Q: What is the target?

A: It is a bacterial transcriptional regulator of the HxlR family.

Q: Here is its sequence: MAHDESPHDGWHCPAERTLEFLSGKWRPMVIYWLMDGPLRFNALQRRLGGVTHRTLSKTLKEMESDGLLSRRDYGEIPPRVDYSLTEKGRSLRPVLEAMAAWAEAGR

The starting binder is this antibody Fv: VH: EVQLVQSGAEVKKPGASVKVSCKASGYTFTDDYIYWVRQAPGQGLEWIGEIDPLTGKTNFNEKFKSRATLTVDTSTSTAYLELSSLRSEDTAVYYCARGDFIDYWGQGTLVTVSS VL: DIQMTQSPSSLSASVGDRVTITCKASQNIYDDLAWFQQKPGKAPKGLIYSANKLLSGVPSRFSGSGSGTDFTLTISSLQPEDFATYYCQQSFSDHRTFGQGTKVEIK

Predicted structure:
Amino acid sequence: MAHDESPHDGWHCPAERTLEFLSGKWRPMVIYWLMDGPLRFNALQRRLGGVTHRTLSKTLKEMESDGLLSRRDYGEIPPRVDYSLTEKGRSLRPVLEAMAAWAEAGR
Amino acid sequence: EVQLVQSGAEVKKPGASVKVSCKASGYTFTDDYIYWVRQAPGQGLEWIGEIDPLTGKTNFNEKFKSRATLTVDTSTSTAYLELSSLRSEDTAVYYCARGDFIDYWGQGTLVTVSS
Amino acid sequence: DIQMTQSPSSLSASVGDRVTITCKASQNIYDDLAWFQQKPGKAPKGLIYSANKLLSGVPSRFSGSGSGTDFTLTISSLQPEDFATYYCQQSFSDHRTFGQGTKVEIK
Repeated sequence: MAHDESPHDGWHCPAERTLEFLSGKWRPMVIYWLMDGPLRFNALQRRLGGVTHRTLSKTLKEMESDGLLSRRDYGEIPPRVDYSLTEKGRSLRPVLEAMAAWAEAGR
Repeated sequence: EVQLVQSGAEVKKPGASVKVSCKASGYTFTDDYIYWVRQAPGQGLEWIGEIDPLTGKTNFNEKFKSRATLTVDTSTSTAYLELSSLRSEDTAVYYCARGDFIDYWGQGTLVTVSS
Repeated sequence: DIQMTQSPSSLSASVGDRVTITCKASQNIYDDLAWFQQKPGKAPKGLIYSANKLLSGVPSRFSGSGSGTDFTLTISSLQPEDFATYYCQQSFSDHRTFGQGTKVEIK
């Protein structure tokens, strides 16, 4: 992978761009749980465990702004809004799998 | 069809406790949080708290935290609000509600606290 | 707790009028805002969720707008059945809060 030599243009290492999307405790876990399909806010909160409503709401809004997930409104009665990964968000699967494999090796 | 049916009106003396029930039907009870809201006569809506029927986790308005207890019985799909050490200002209609947006409400339970 | 302040607390209007009610949050709640209508002796009824999305069955004369801290409910042409009290409510934090209400009365 070729390195960008210009610090004034931003990133030297392409992995830094990936880390911007995975920053914080909760973003990788949100991606992990959404790999199996869309989830409502409360279902995602249950799976993450220990995350506050405020923190999860902020995290999901930021990830949506980054293009990693989208809200889908089904127009149901009662209304239901699910979060699902975009193609961009789903493309992070190999990165998360590599992180998990490293951790399982006793790191 | 979704229904939230609450217990009937109650009259209590100051210092007593009240337990209001909210029986849910028409959906999977553990899918949605149950929210409790009250409204004193001529006043606005006041959030009391909420409970996750799957885990039992609760969140409360700090005003009520020391006096309110939220529970569920998943075998009967029923949620309960218990409010202790009642005062005259606790006179209100108590509502249960459900859904991600608190969009479906029970019929309300009038609790009157008088000497 | 996030405080929600509505304006005005009451208003008088005629059938056919355009009615605007505002709601201000004490901090950023993104679009985690709902609007409710309540008629005397009845439970509240949902109108708007996620700041600007109509619940099913709500007439199109109702609309919501805003994000962040400033939100508006608009009734484009007031009808006789719209005389009621309106409440906003935030769902961003674990401690949901309502505005104090706006009573819309017939002039």

Where do they meet?

A: The modelled site includes a helical surface rich in basic residues, among them target R46, R54, K58 and K61, along with R40 in a loop. Target I77, P78, P79 and V81 offer a nonpolar patch, and R71 and D73 add charges on a strand. HC and LC mark the binder's heavy and light chains, each numbered sequentially. All structures and binding effects here are computed, so experiments could show otherwise.

Q: What is the expected affinity change for the first step, LC D32L?

A: A large decrease. In CDR-L1, LC D32 forms a salt bridge with target K61 and a hydrogen bond with target S57. Leucine can make neither, which may explain the loss, though the variant cannot be placed reliably on the target. The starting design stays.

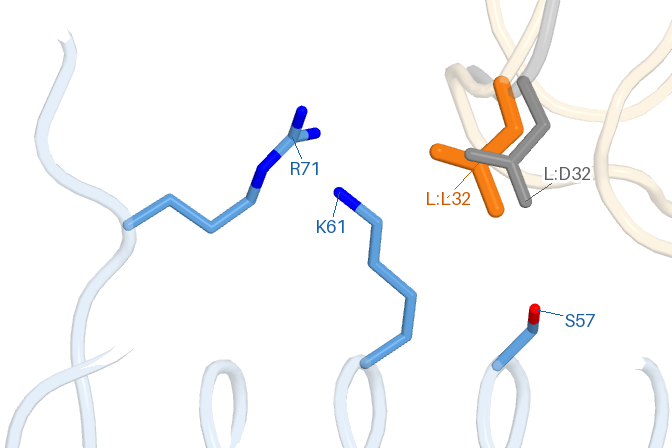
LC D32L is shown with the old side chain in gray, the new one in orange, and target S57, K61 and R71 in blue. The close-ups each come from a single predicted structure, whose polar contacts are dashed; the text counts only contacts that most of the models share.

Q: Would HC Y33H be a gain or a loss for binding?

A: A predicted gain, and it is carried forward. This CDR-H1 residue rests against target N42 as either tyrosine or histidine. The smaller polar ring may fit better beside the asparagine, but the contacts do not show why.

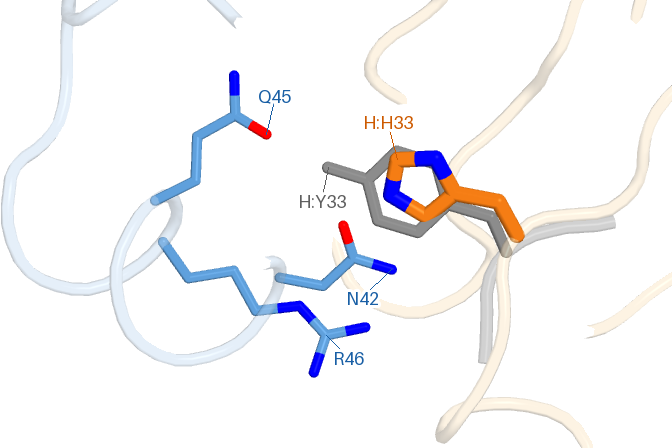
HC Y33H is shown with target N42, Q45 and R46.

Q: How does HC D100E change affinity?

A: It probably leaves it about unchanged, so aspartate stays. In CDR-H3, HC D100 has a salt bridge to target R40 and a hydrogen bond to target N42. The longer glutamate keeps the bridge, lies against both residues and hydrogen-bonds to the backbone of target F41 and N42, without evident benefit.

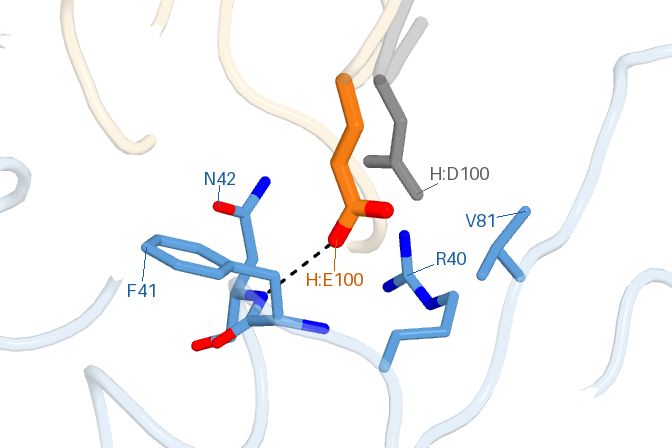
HC D100E is shown with target R40, F41, N42 and V81.

Q: How does LC S93D compare with the best design so far?

A: It probably outperforms it, and is kept. The CDR-L3 serine only grazes target H53 and R54. Aspartate settles against R54 and forms a salt bridge with it, while its backbone hydrogen-bonds to H53. Pairing an acid with that arginine plausibly helps. Elsewhere, LC K53 gains a salt bridge to target D73.

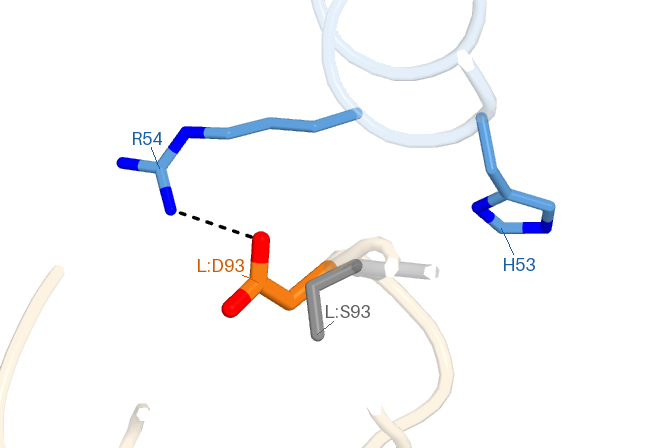
LC S93D is shown with target H53 and R54.

Q: Does LC Y49R + LC F92L give the target a stronger partner?

A: No, a much weaker one is predicted, and the pair is dropped. The framework residue LC Y49 hydrogen-bonds to target D73 and lies against D73 and P79. In CDR-L3, LC F92 covers target R54, S57 and K58, with its backbone bonding to H53 and S57. The variant has no dependable bound structure. Losing the aromatic surfaces may be costly, but neither substitution can be blamed alone.

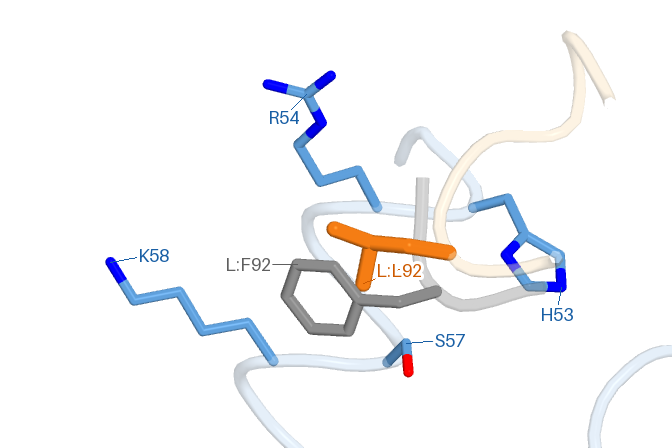
LC F92L is shown with target H53, R54, S57 and K58.

Q: What affinity change is expected for HC D100E + LC L55M?

A: An increase, and both are carried forward. HC E100 keeps the salt bridge to target R40, presses against R40, F41 and N42, and replaces the aspartate's hydrogen bond to N42 with bonds to the F41 and N42 backbone. In CDR-L2, LC M55 touches target P79 more lightly than leucine does. HC D103 also gains contact with target P78, while LC F92 loses its backbone bond to target H53. HC D100E alone looks neutral in an earlier design, but LC L55M is not tried alone, so the credit goes to the pair.

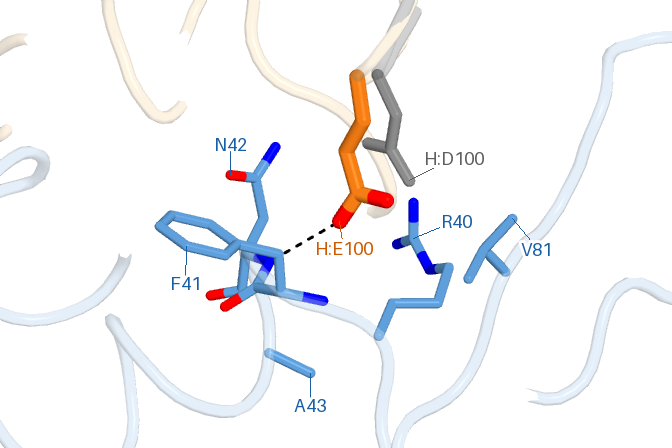
HC D100E is shown with target R40, F41, N42, A43 and V81.

Q: Would HC D103N be a gain or a loss?

A: A predicted loss, so it is set aside. This CDR-H3 aspartate sits against target P78 and P79, whereas asparagine touches only P79. The lost contact, or the loss of negative charge facing a basic site, may outweigh the backbone hydrogen bonds that LC F92 and LC D93 gain to target H53.

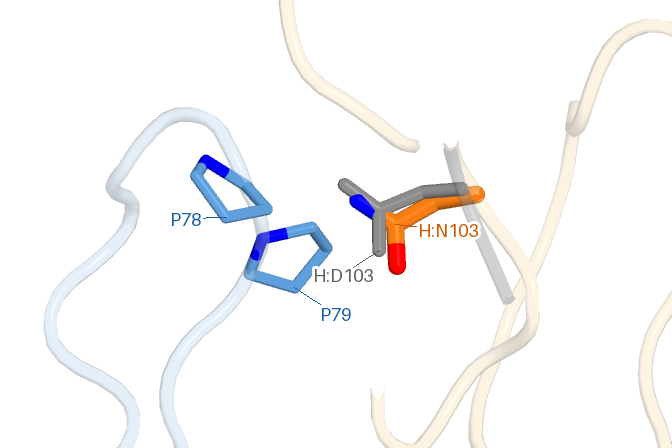
HC D103N is shown with target P78 and P79.

Q: What does HC E100Q do to affinity?

A: Probably very little, and glutamate stays. The neutral amide gives up the salt bridge to target R40 and the contacts with F41 and N42, and hydrogen-bonds to the backbone of target V81 instead. That bond may compensate, which suggests that charge is not essential here.

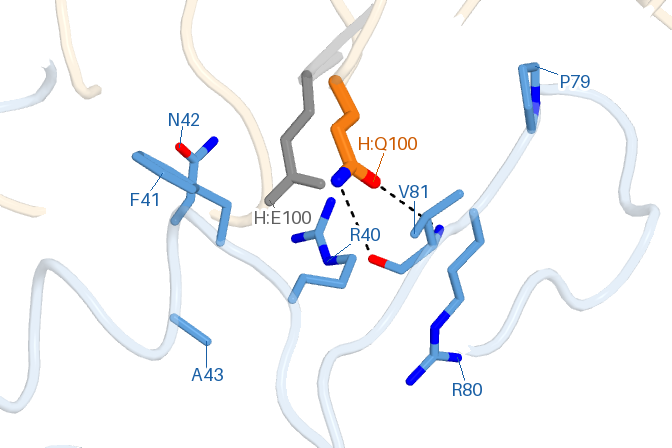
HC E100Q is shown with target R40, F41, N42, A43, P79, R80 and V81.

Q: Evaluate HC D32Y against the best design so far.

A: It probably underperforms, and is not kept. The CDR-H1 aspartate forms a salt bridge with target R40, while tyrosine merely leans on that arginine. HC E100 also loses its hydrogen bond to the target F41 backbone. Here a ring seems a poor replacement for a charge pair.

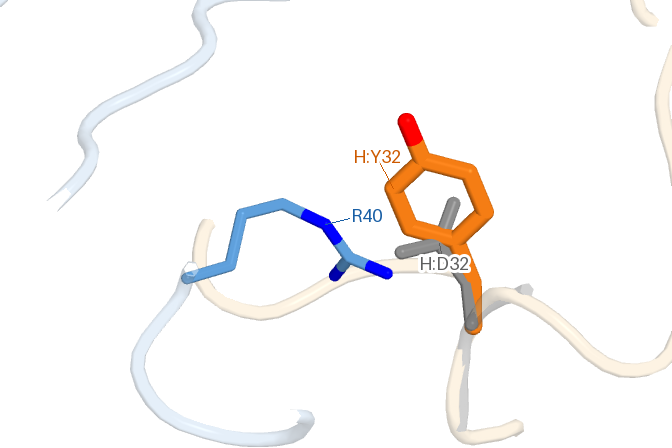
HC D32Y is shown with target R40.

Q: Does LC S91L make a stronger partner for the target?

A: Yes, a stronger one by prediction, and it becomes the best design so far. Either residue at this CDR-L3 position hydrogen-bonds to target H53 through its backbone. The differences lie elsewhere: LC R96 now meets H53 and hydrogen-bonds to it, while HC H33 loses contact with target N42. Leucine may act indirectly, by adjusting how the loop sits.

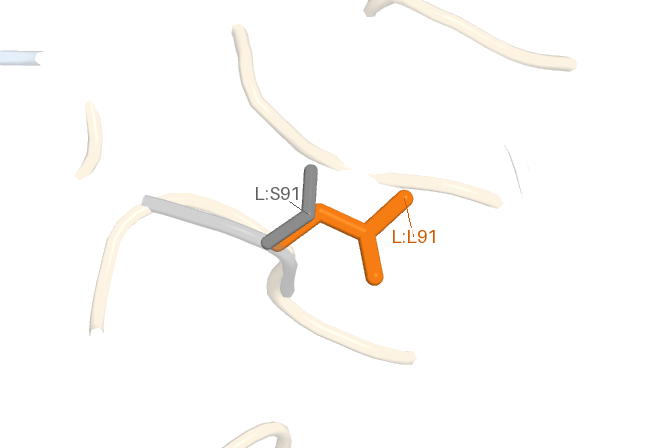
LC S91L is shown, with no target residue close enough to be drawn.

Q: What is the expected affinity change for LC D32L in this updated design?

A: A large decrease again, so aspartate stays. Leucine lies against target K61 but cannot pair with its charge. LC S50 gains a hydrogen bond to target R71, and the LC F92 backbone gains one to target H53, but these apparently do not replace the salt bridge.

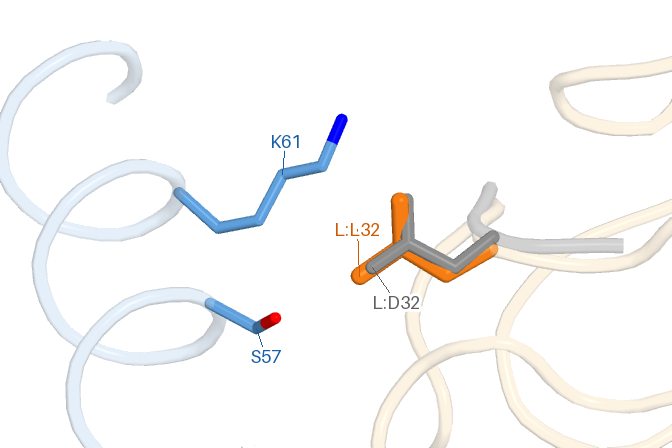
LC D32L is shown with target S57 and K61.

Q: Would LC D32L + LC D93S be a gain or a loss?

A: A large predicted loss, and neither is kept. The salt bridges to target K61 and R54 both give way to simple contact. The same LC S50 and LC F92 bonds appear, but HC R98 leaves target P78 and LC L91 loses its backbone bond to target H53. Since LC D32L alone does so poorly, this step cannot show the cost of LC D93S.

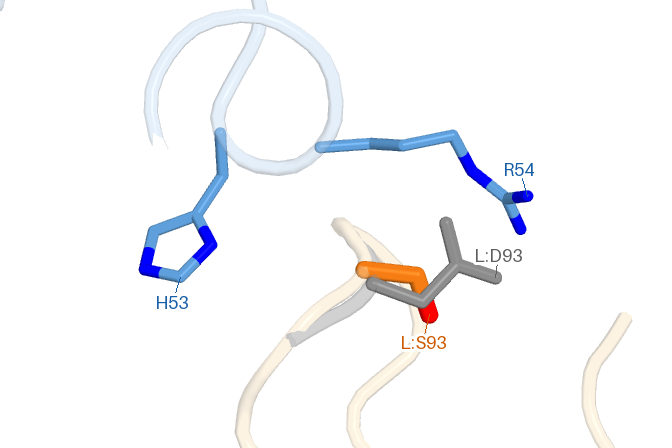
LC D93S is shown with target H53 and R54.

Q: How does LC D32L + LC H95Y change affinity?

A: It probably lowers it sharply, and the pair is dropped. LC position 95, in CDR-L3, has no lasting target contact as histidine or tyrosine, while LC L32 again lacks the bridge to target K61, the likely cause. The LC S50 and LC F92 bonds recur, HC H33 regains target N42, and LC L91 loses its bond to target H53.

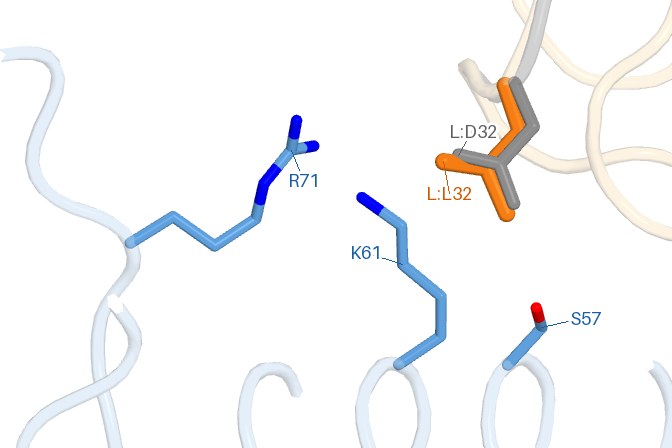
LC D32L is shown with target S57, K61 and R71.

Q: How does LC D32L + LC S56A compare with the best design so far?

A: It probably underperforms, and is set aside. Leucine again touches target K61 with no salt bridge, while LC position 56, in CDR-L2, rests on target I77 as serine or alanine. The drop is milder than in the other LC D32L steps, which the contacts do not explain.

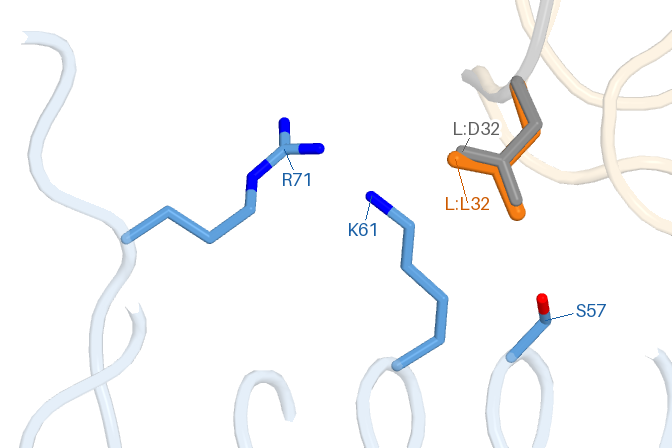
LC D32L is shown with target S57, K61 and R71.

Q: Does LC S56A alone give the target a stronger partner?

A: No, a roughly equivalent one is predicted, so serine stays. Both small side chains touch target I77, and the hydroxyl seems dispensable against this nonpolar residue. That points to LC D32L as the source of the previous step's loss.

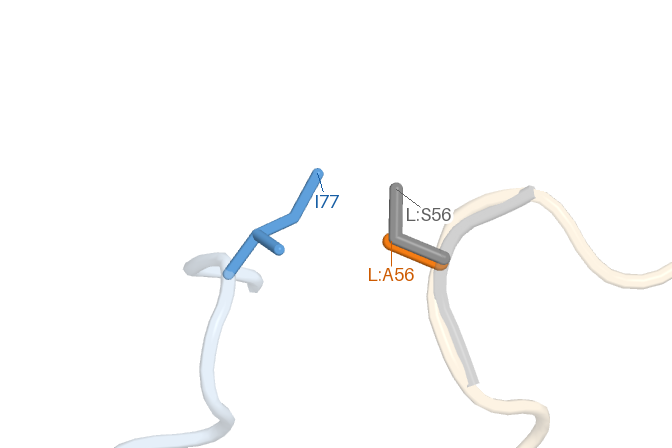
LC S56A is shown with target I77.

Q: What affinity change is expected for LC K53Y?

A: A decrease, so lysine stays. In this design the CDR-L2 lysine only brushes target D73, whereas tyrosine sits against it. Lysine may still offer the aspartate an electrostatic attraction that a closer but neutral ring cannot.

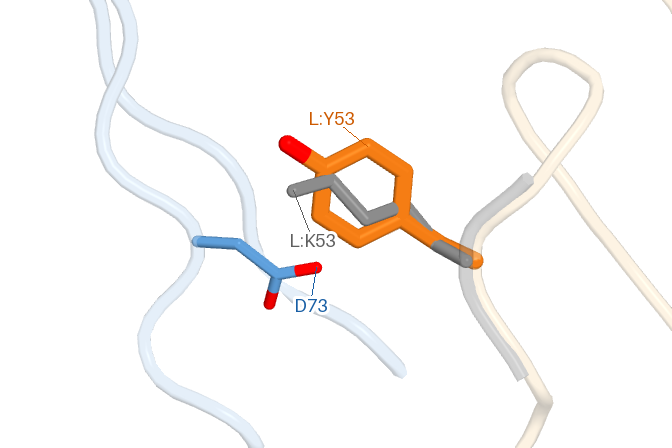
LC K53Y is shown with target D73.

Q: Which design is best overall?

A: The one carrying HC Y33H + HC D100E + LC L55M + LC S91L + LC S93D. It is predicted to bind far better than the starting design, and its interface is modelled with confidence.

Its sequence is: VH: EVQLVQSGAEVKKPGASVKVSCKASGYTFTDDHIYWVRQAPGQGLEWIGEIDPLTGKTNFNEKFKSRATLTVDTSTSTAYLELSSLRSEDTAVYYCARGEFIDYWGQGTLVTVSS VL: DIQMTQSPSSLSASVGDRVTITCKASQNIYDDLAWFQQKPGKAPKGLIYSANKLMSGVPSRFSGSGSGTDFTLTISSLQPEDFATYYCQQLFDDHRTFGQGTKVEIK

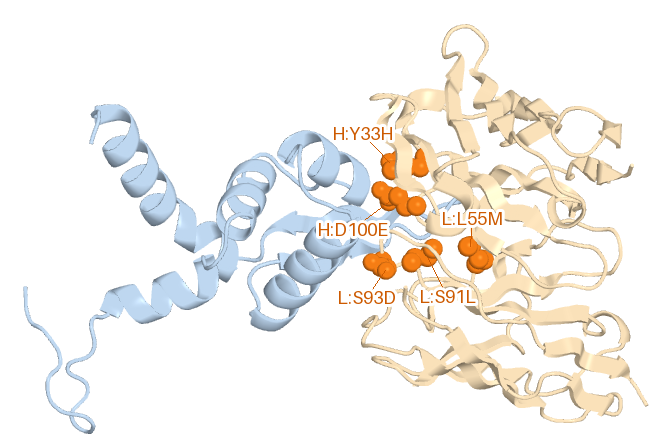
The whole final complex is shown with the target in pale blue, the binder in pale orange and the side chains that differ from the start as orange spheres.

Q: What does this target want from a binder?

A: The predictions favor acids facing its basic residues, most clearly LC D32 at target K61, and also HC D32 at target R40 and LC D93 at target R54. LC D31 and HC D52 form further salt bridges, though neither is varied. HC position 100 tolerates aspartate, glutamate or glutamine.

The target's nonpolar patch is met by residues including HC F101, HC Y104, LC Y49 and LC M55, with serine or alanine serving at LC position 56. LC F92 covers the target helix around S57. The predictions also favor histidine at HC position 33 and leucine at LC position 91, for less direct reasons.

They disfavor leucine at LC position 32, tyrosine in place of HC D32 or LC K53, asparagine at HC position 103, and LC Y49R + LC F92L together. Extra contact alone is no assurance of better predicted binding, especially when it costs a complementary charge.